# Nanobody substitutions against a plant dihydroneopterin aldolase

The target was 7,8-dihydroneopterin aldolase, a folate biosynthesis enzyme from the cabbage family, Brassicaceae. The site combined an exposed loop, the helix following it, and a second helix end running into a strand.

Target sequence: MKSSLETTAPATVEPRVLGTESSEKNSSMTGDKLRLKGLKFYGHHGAIPEEKTLGQMFLVDIDAWMSLREAGESDNLADTISYVDIFSIAKEIVEGSPKNLLEAVAEQIASRTLETFHQITAVRVKVSKPNVALIKTTIDYLGVEIVRQRKH

Starting nanobody: QVQLQESGGGLVQPGGSLRLSCAASGDGFYINPMGWYRQAPGHQRELVAVKGYLYFTYYTESVKGRFTISRDNARKMVYLQMNSLKPEDTAVYYCNARVTGDDDESYRPYRYWGQGTQVTVSS

The two are predicted to dock like this:
């Protein structure tokens, strides 16, 4: 008997490098990274008028690829980019001007992080909201996850 | 190549104030973070304050509430406002910057130091 259709998804807790499309080598998403997980901000993003008026809590995760060796060796705050500054970018964007799409929120966080911190070579941004008006709370959350790499 | 130039040191009485400035010159680089270290005679150089590109600040315990670090990113300047100075603050103060080149081959950060400026607090 040949193997039947496998119904178990290969989902992982950290889908960052799930190998479905792992053919690109020289990715700047290898090595050290700074991770901010579970950031929560109140924002007014969404295409539905009630989302813009009432707002909701958004969950944001950020991975920022950069060298951590110098800071790890020195234990010196001067040898790294502070997660406080990356947190501040996400806060300003999610609490700022409403966007219609989670994709736009995530894109702004990623692009602003790369523009602001040249020492960061890649960023993964996940933005989620717990309630989706169009789905009527039949899921735990709806989200997007994007990856942006510094090119050239 | 980045060059750092400090200014603003001098002699003051206890309780006095000084404002140190540090200018980073050169092109084609990004600076994050910037900060101040100090070294008293017979002691190792110690971190005084750090300023990240946006909001992050750090102060060593002995200067909290008396010193304020700030920076002007457009002018590549960092400042240290030192109030309520004490004789224990007497040291050479060094500006420090962590620098990355702005092209892809220059991702490796380098640490640059100024020449130092003397601060003397005595009656």

Every structure and outcome here was a computer prediction, with nothing measured at the bench. Numbering runs sequentially along each chain rather than following an antibody scheme. Target residues are identified as such, and all others belong to the nanobody.

Initially, CDR2 lay against the target's Asp85, CDR1 reached target Ala78, His118 and Gln119, and CDR3 arginines paired with target Glu70 and Asp79. Each round was compared with the incumbent, the best design up to that point.

## Round 1: F56L and D104N

With F56L and D104N, predicted affinity fell. Phe56 in CDR2 had packed against target Leu77, Ser82 and Val84, while Asp104 in CDR3 touched target His152. The variant had no reliable pose, but leucine may have covered that largely nonpolar patch less well.

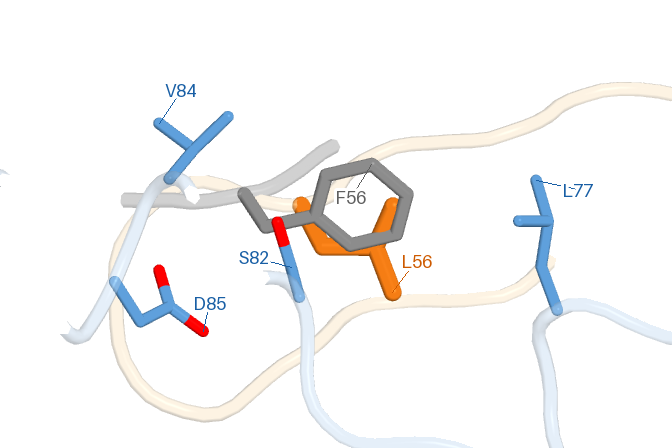
F56L beside target Leu77, Ser82, Val84 and Asp85, with the old side chain gray, the new one orange and target residues blue. Dashes in these pictures mark polar contacts in a single prediction; only those that persist from model to model count as bonds in the text.

## Round 2: R98E and D104H

R98E and D104H, both in CDR3, weakened predicted binding and left the pose uncertain. Arg98 had formed a salt bridge with target Glu70 and hydrogen-bonded to the target's Asp79 backbone. Glutamate could be repelled there, though replacing Asp104 may also have mattered.

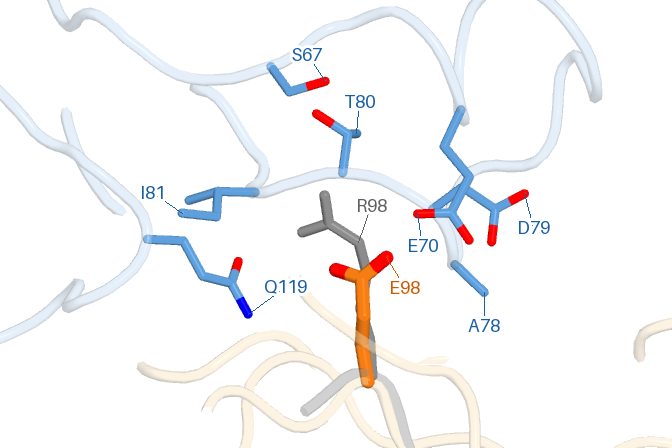
R98E overlaid on the earlier pose, near target Glu70, Asp79 and Gln119.

## Round 3: L54F and Y55K

The CDR2 pair L54F and Y55K brought a predicted loss. Leu54 had nestled against target Asp85, Ile89 and Phe117, and Tyr55 had hydrogen-bonded to target Glu92. No dependable pose emerged, so crowding by phenylalanine was only one possible explanation.

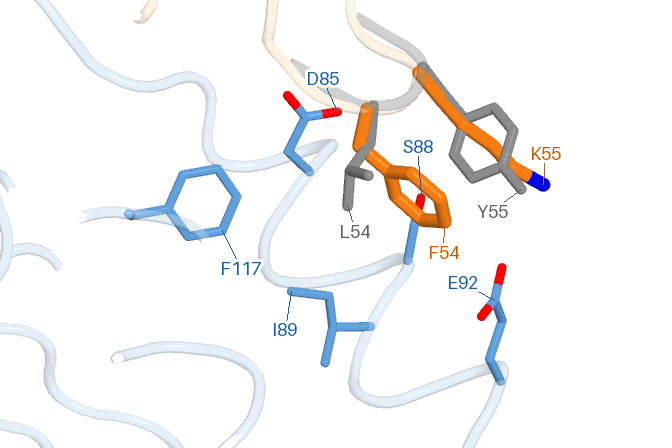
L54F and Y55K with target Asp85, Ser88, Ile89, Glu92 and Phe117.

## Round 4: Y55V and R111E

Predicted affinity rose with Y55V and R111E, and this variant became the incumbent. Val55 gave up tyrosine's bond to target Glu92 but packed on target Val84 and Ser88, keeping the backbone hydrogen bond to target Asp85. A compact hydrophobe plausibly suited that helix face.

In CDR3, Glu111 lost arginine's salt bridge to target Asp79, which Arg98 took over as the pose shifted. Thr100 also gained a hydrogen bond to target His118. Neither substitution could be credited alone.

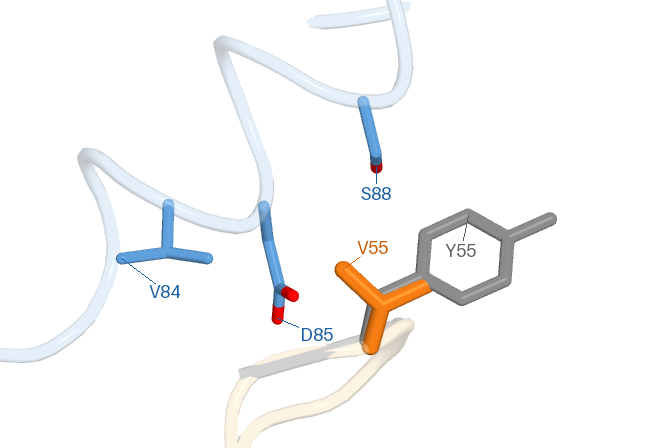
Y55V near target Val84, Asp85 and Ser88, with the old binder overlaid on the new pose.

## Round 5: N32P and L54D

N32P with L54D was predicted to destabilize the complex greatly. Asn32 in CDR1 had made a backbone hydrogen bond to target Gln119, and Leu54 had packed on target Asp85, Ile89 and Thr116. The variant could not be placed confidently. Proline may have distorted CDR1, or aspartate may have been repelled by the target's Asp85.

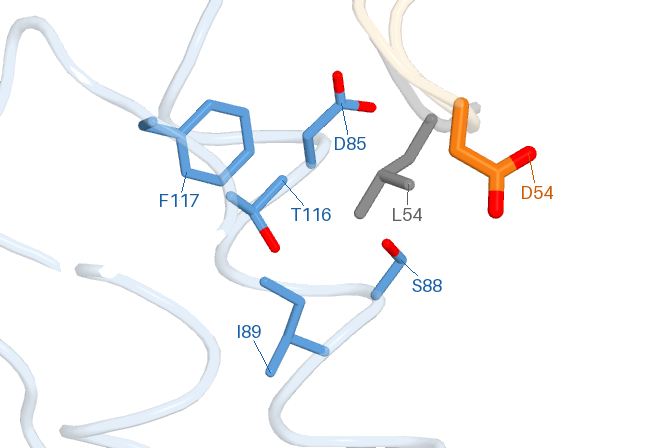
L54D superimposed on the earlier pose, beside target Asp85, Ile89, Thr116 and Phe117.

## Round 6: R98S and E105D

R98S and E105D left predicted binding about the same, so the incumbent stayed. Ser98 lost the salt bridge to target Asp79 and only grazed target Ala78 and Gln119. CDR3 position 105 had no steady contact either way. New packing by Leu47 and Val50 on target Leu77 may have compensated.

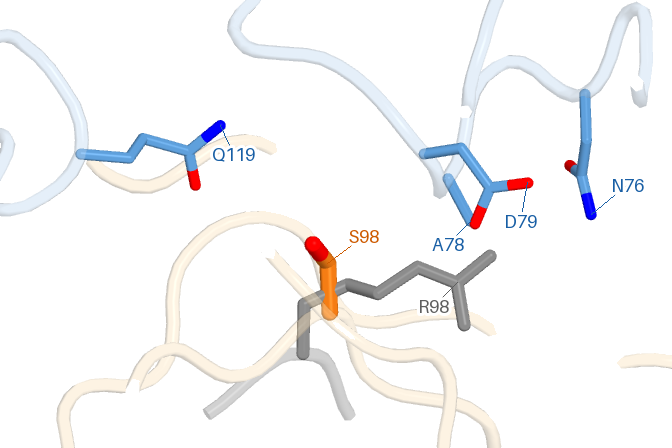
R98S near target Asn76, Ala78, Asp79 and Gln119.

## Round 7: E105P and Y107G

Predicted affinity hardly moved with E105P and Y107G, and neither was kept. Tyr107 in CDR3 had rested on target His118, Thr121 and Arg150, whereas Gly107 and Pro105 merely brushed the surface. The aromatic packing seemed dispensable here, unless proline offset its loss.

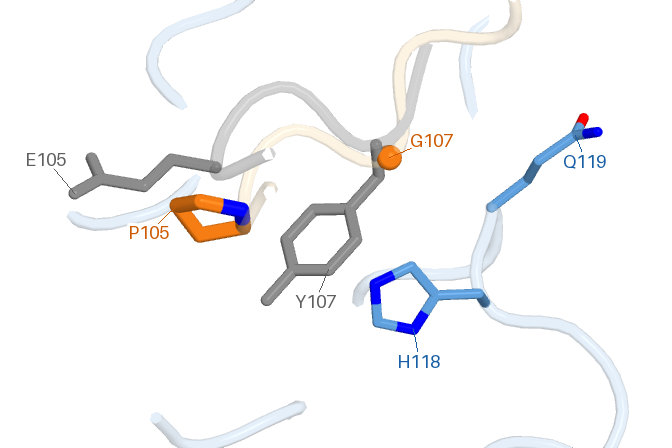
Y107G and E105P near target His118 and Gln119, with the old binder superimposed on the new pose.

## Round 8: N32Y and Y58N

N32Y and Y58N produced a large predicted loss, with no trustworthy pose. Asn32 had sat against target Phe117, where tyrosine might have been too bulky. Asparagine at CDR2 position 58 would also offer less surface than the ring that had covered target Leu77.

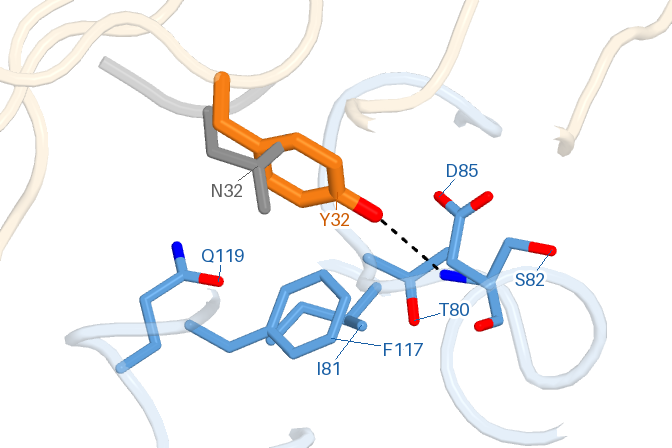
N32Y among target Thr80, Ile81, Phe117 and Gln119.

## Round 9: Y30K and G52N

The Y30K and G52N variant was predicted to bind far more weakly, and its placement was unclear. Tyr30 in CDR1 had packed on target His118, while Gly52 in CDR2 lay just within reach of target Asp85. Lost ring packing or crowding by asparagine could have been responsible.

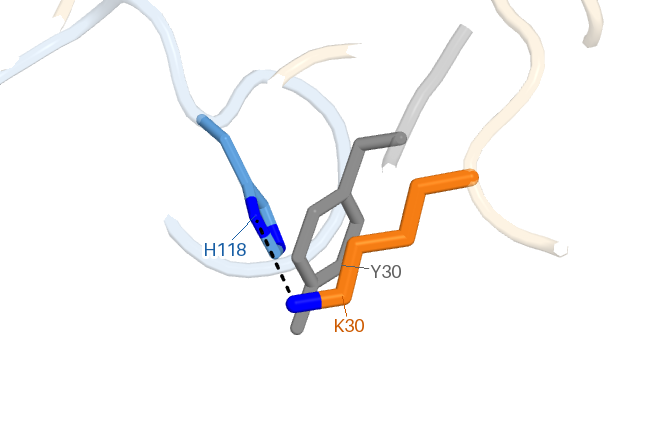
Y30K beside target His118.

## Round 10: Y30P and F56Y

Predicted affinity fell sharply with Y30P and F56Y. The pose was unresolved, but proline again removed the ring resting on target His118. Phe56 had packed on target Val84, and tyrosine's added hydroxyl may have fitted poorly in those nonpolar surroundings.

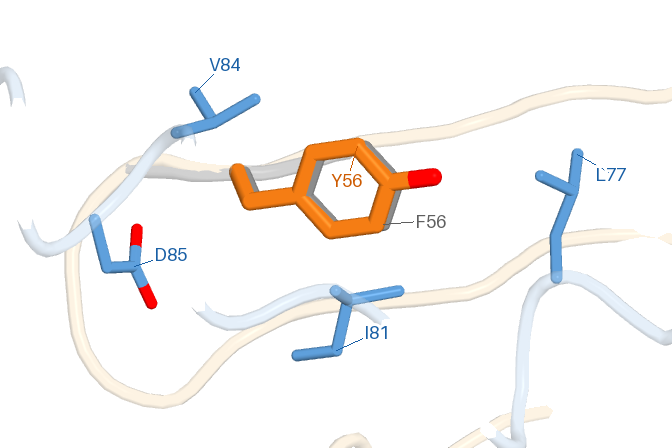
F56Y overlaid on the earlier pose, near target Leu77, Ile81, Val84 and Asp85.

## Round 11: Y58I and Y107E

Y58I and Y107E gave weaker predicted binding and no convincing pose. They removed rings from target Leu77 and from the target's His118, Thr121 and Arg150 patch, respectively. Since glycine had been tolerated at 107, the likelier causes were the new charge or the loss of Tyr58.

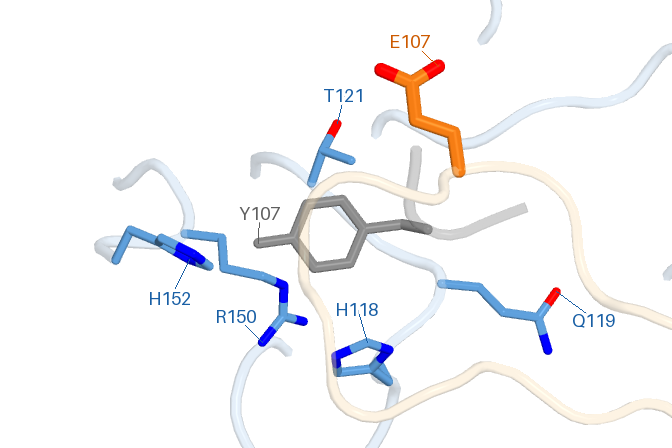
Y107E laid over the earlier pose, beside target His118, Thr121 and Arg150.

## Round 12: P33N and Y53N

P33N and Y53N delivered a large predicted gain and were carried forward. Pro33 in CDR1 had simply packed on target Ala78. Asn33 kept that contact and hydrogen-bonded to the backbone of target Ala78 and Thr80. An amide suits an exposed loop backbone, so this may have helped.

In CDR2, Asn53 packed on target Phe117, whereas tyrosine had touched target Thr116, and the backbone bond to target Asp85 remained. The pose shifted too, so the gain belonged to the pair.

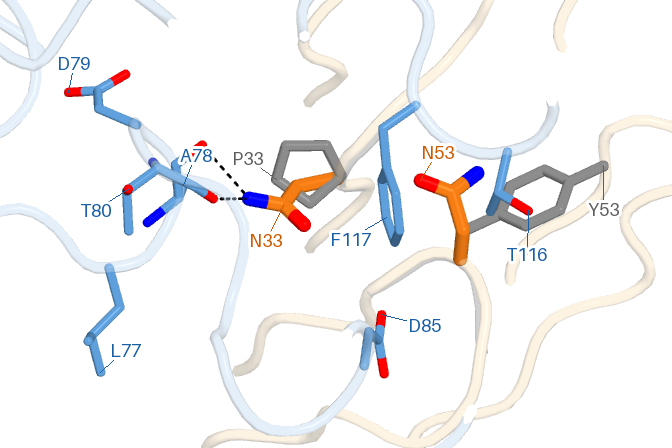
P33N and Y53N near target Ala78, Thr80, Asp85 and Phe117, with the old binder laid over the new pose.

## Round 13: N32Y and V50M

Combining N32Y with V50M made predicted binding much weaker. Asn32 had only skimmed target Thr80, Ile81, Phe117 and Gln119, and Val50 in CDR2 had packed on target Ala78. Without a credible pose the cause stayed open, though either larger side chain might have held the surfaces apart.

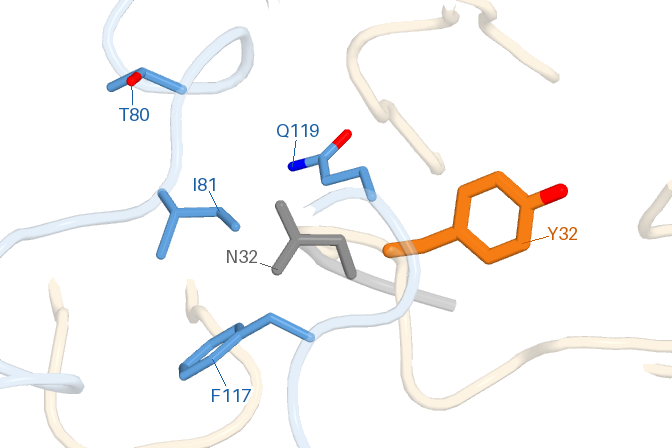
N32Y superimposed on the earlier pose, near target Thr80, Ile81, Phe117 and Gln119.

## Round 14: F56L and R98P

A steep predicted loss followed F56L and R98P, and the model could not settle the pose. Phe56 had packed on target Ser82, and Arg98 had paired with target Asp79. Serine had been tolerated at 98, pointing to proline's backbone constraints or the missing Phe56 ring rather than lost charge alone.

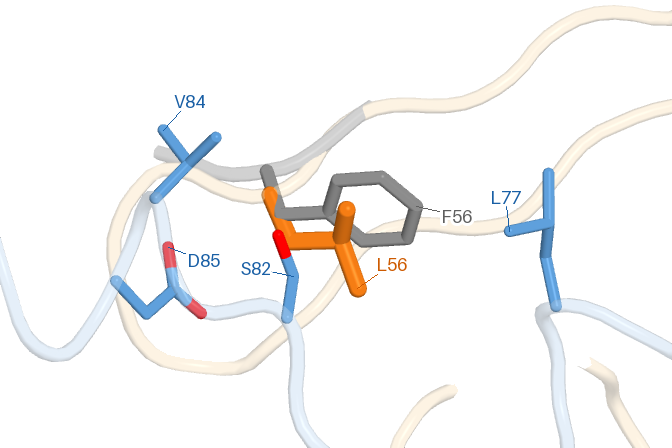
F56L overlaid on the earlier pose, beside target Leu77, Ser82, Val84 and Asp85.

## Round 15: G52S and E111R

G52S and E111R were predicted to stabilize the complex, and both were kept. Ser52 hydrogen-bonded to target Asp85, which glycine had scarcely reached. Arg111 restored the original salt bridge to target Asp79, where glutamate had made no steady contact. Both suited an acidic partner, though their contributions were not separated.

As the pose shifted, Asn53 traded its earlier contacts for a hydrogen bond to the target's Thr116 backbone. Leu54 and Phe56 regained packing on target Phe117 and Val84, respectively.

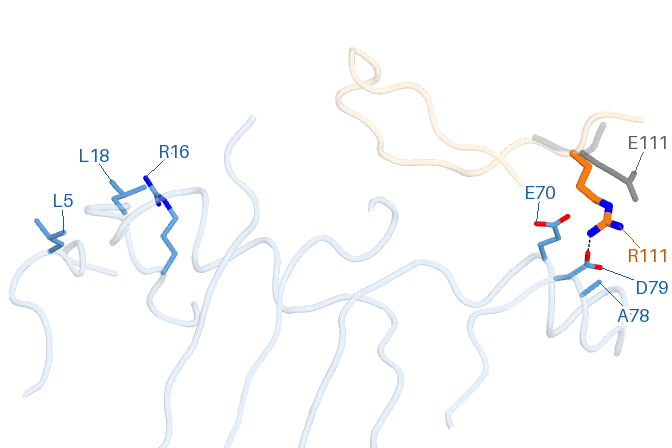
E111R near target Glu70, Ala78 and Asp79.

## What the predictions favored

The best design carried P33N, G52S, Y53N and Y55V. It had a confidently modelled interface and was predicted to bind far more tightly than the starting nanobody.

Final sequence: QVQLQESGGGLVQPGGSLRLSCAASGDGFYINNMGWYRQAPGHQRELVAVKSNLVFTYYTESVKGRFTISRDNARKMVYLQMNSLKPEDTAVYYCNARVTGDDDESYRPYRYWGQGTQVTVSS

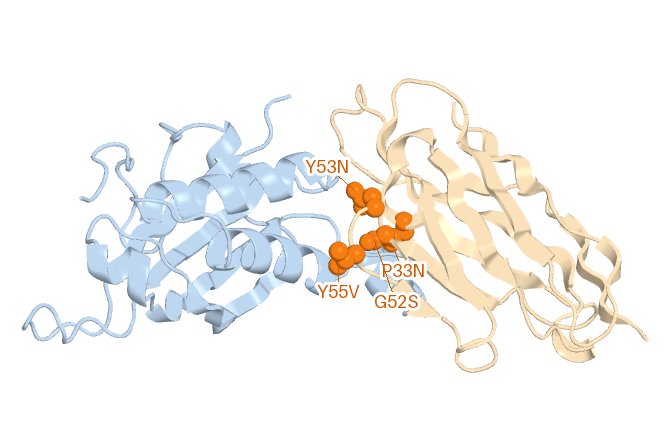
The final complex, with the target pale blue, the nanobody pale orange and side chains differing from the start as orange spheres.

The predictions favored a CDR2 built around target Asp85, with a small hydroxyl at 52 and backbone hydrogen bonds from 55 and 56. Alongside these, Leu54, compact Val55, and rings at 56 and 58 suited the nonpolar surface spanning target Leu77, Val84, Ile89 and Phe117. Asparagines at 33 and 53 bonded to the target's backbone, while Tyr30 and Thr100 engaged target His118. Arginines at 98 and 111 matched target Glu70 and Asp79, although each proved replaceable in some setting.

Because substitutions came in pairs, the cautions were tentative. The predictions argued against tyrosine or proline at 32, glutamate or proline at 98, phenylalanine or aspartate at 54, and replacing the rings at 30, 56 and 58.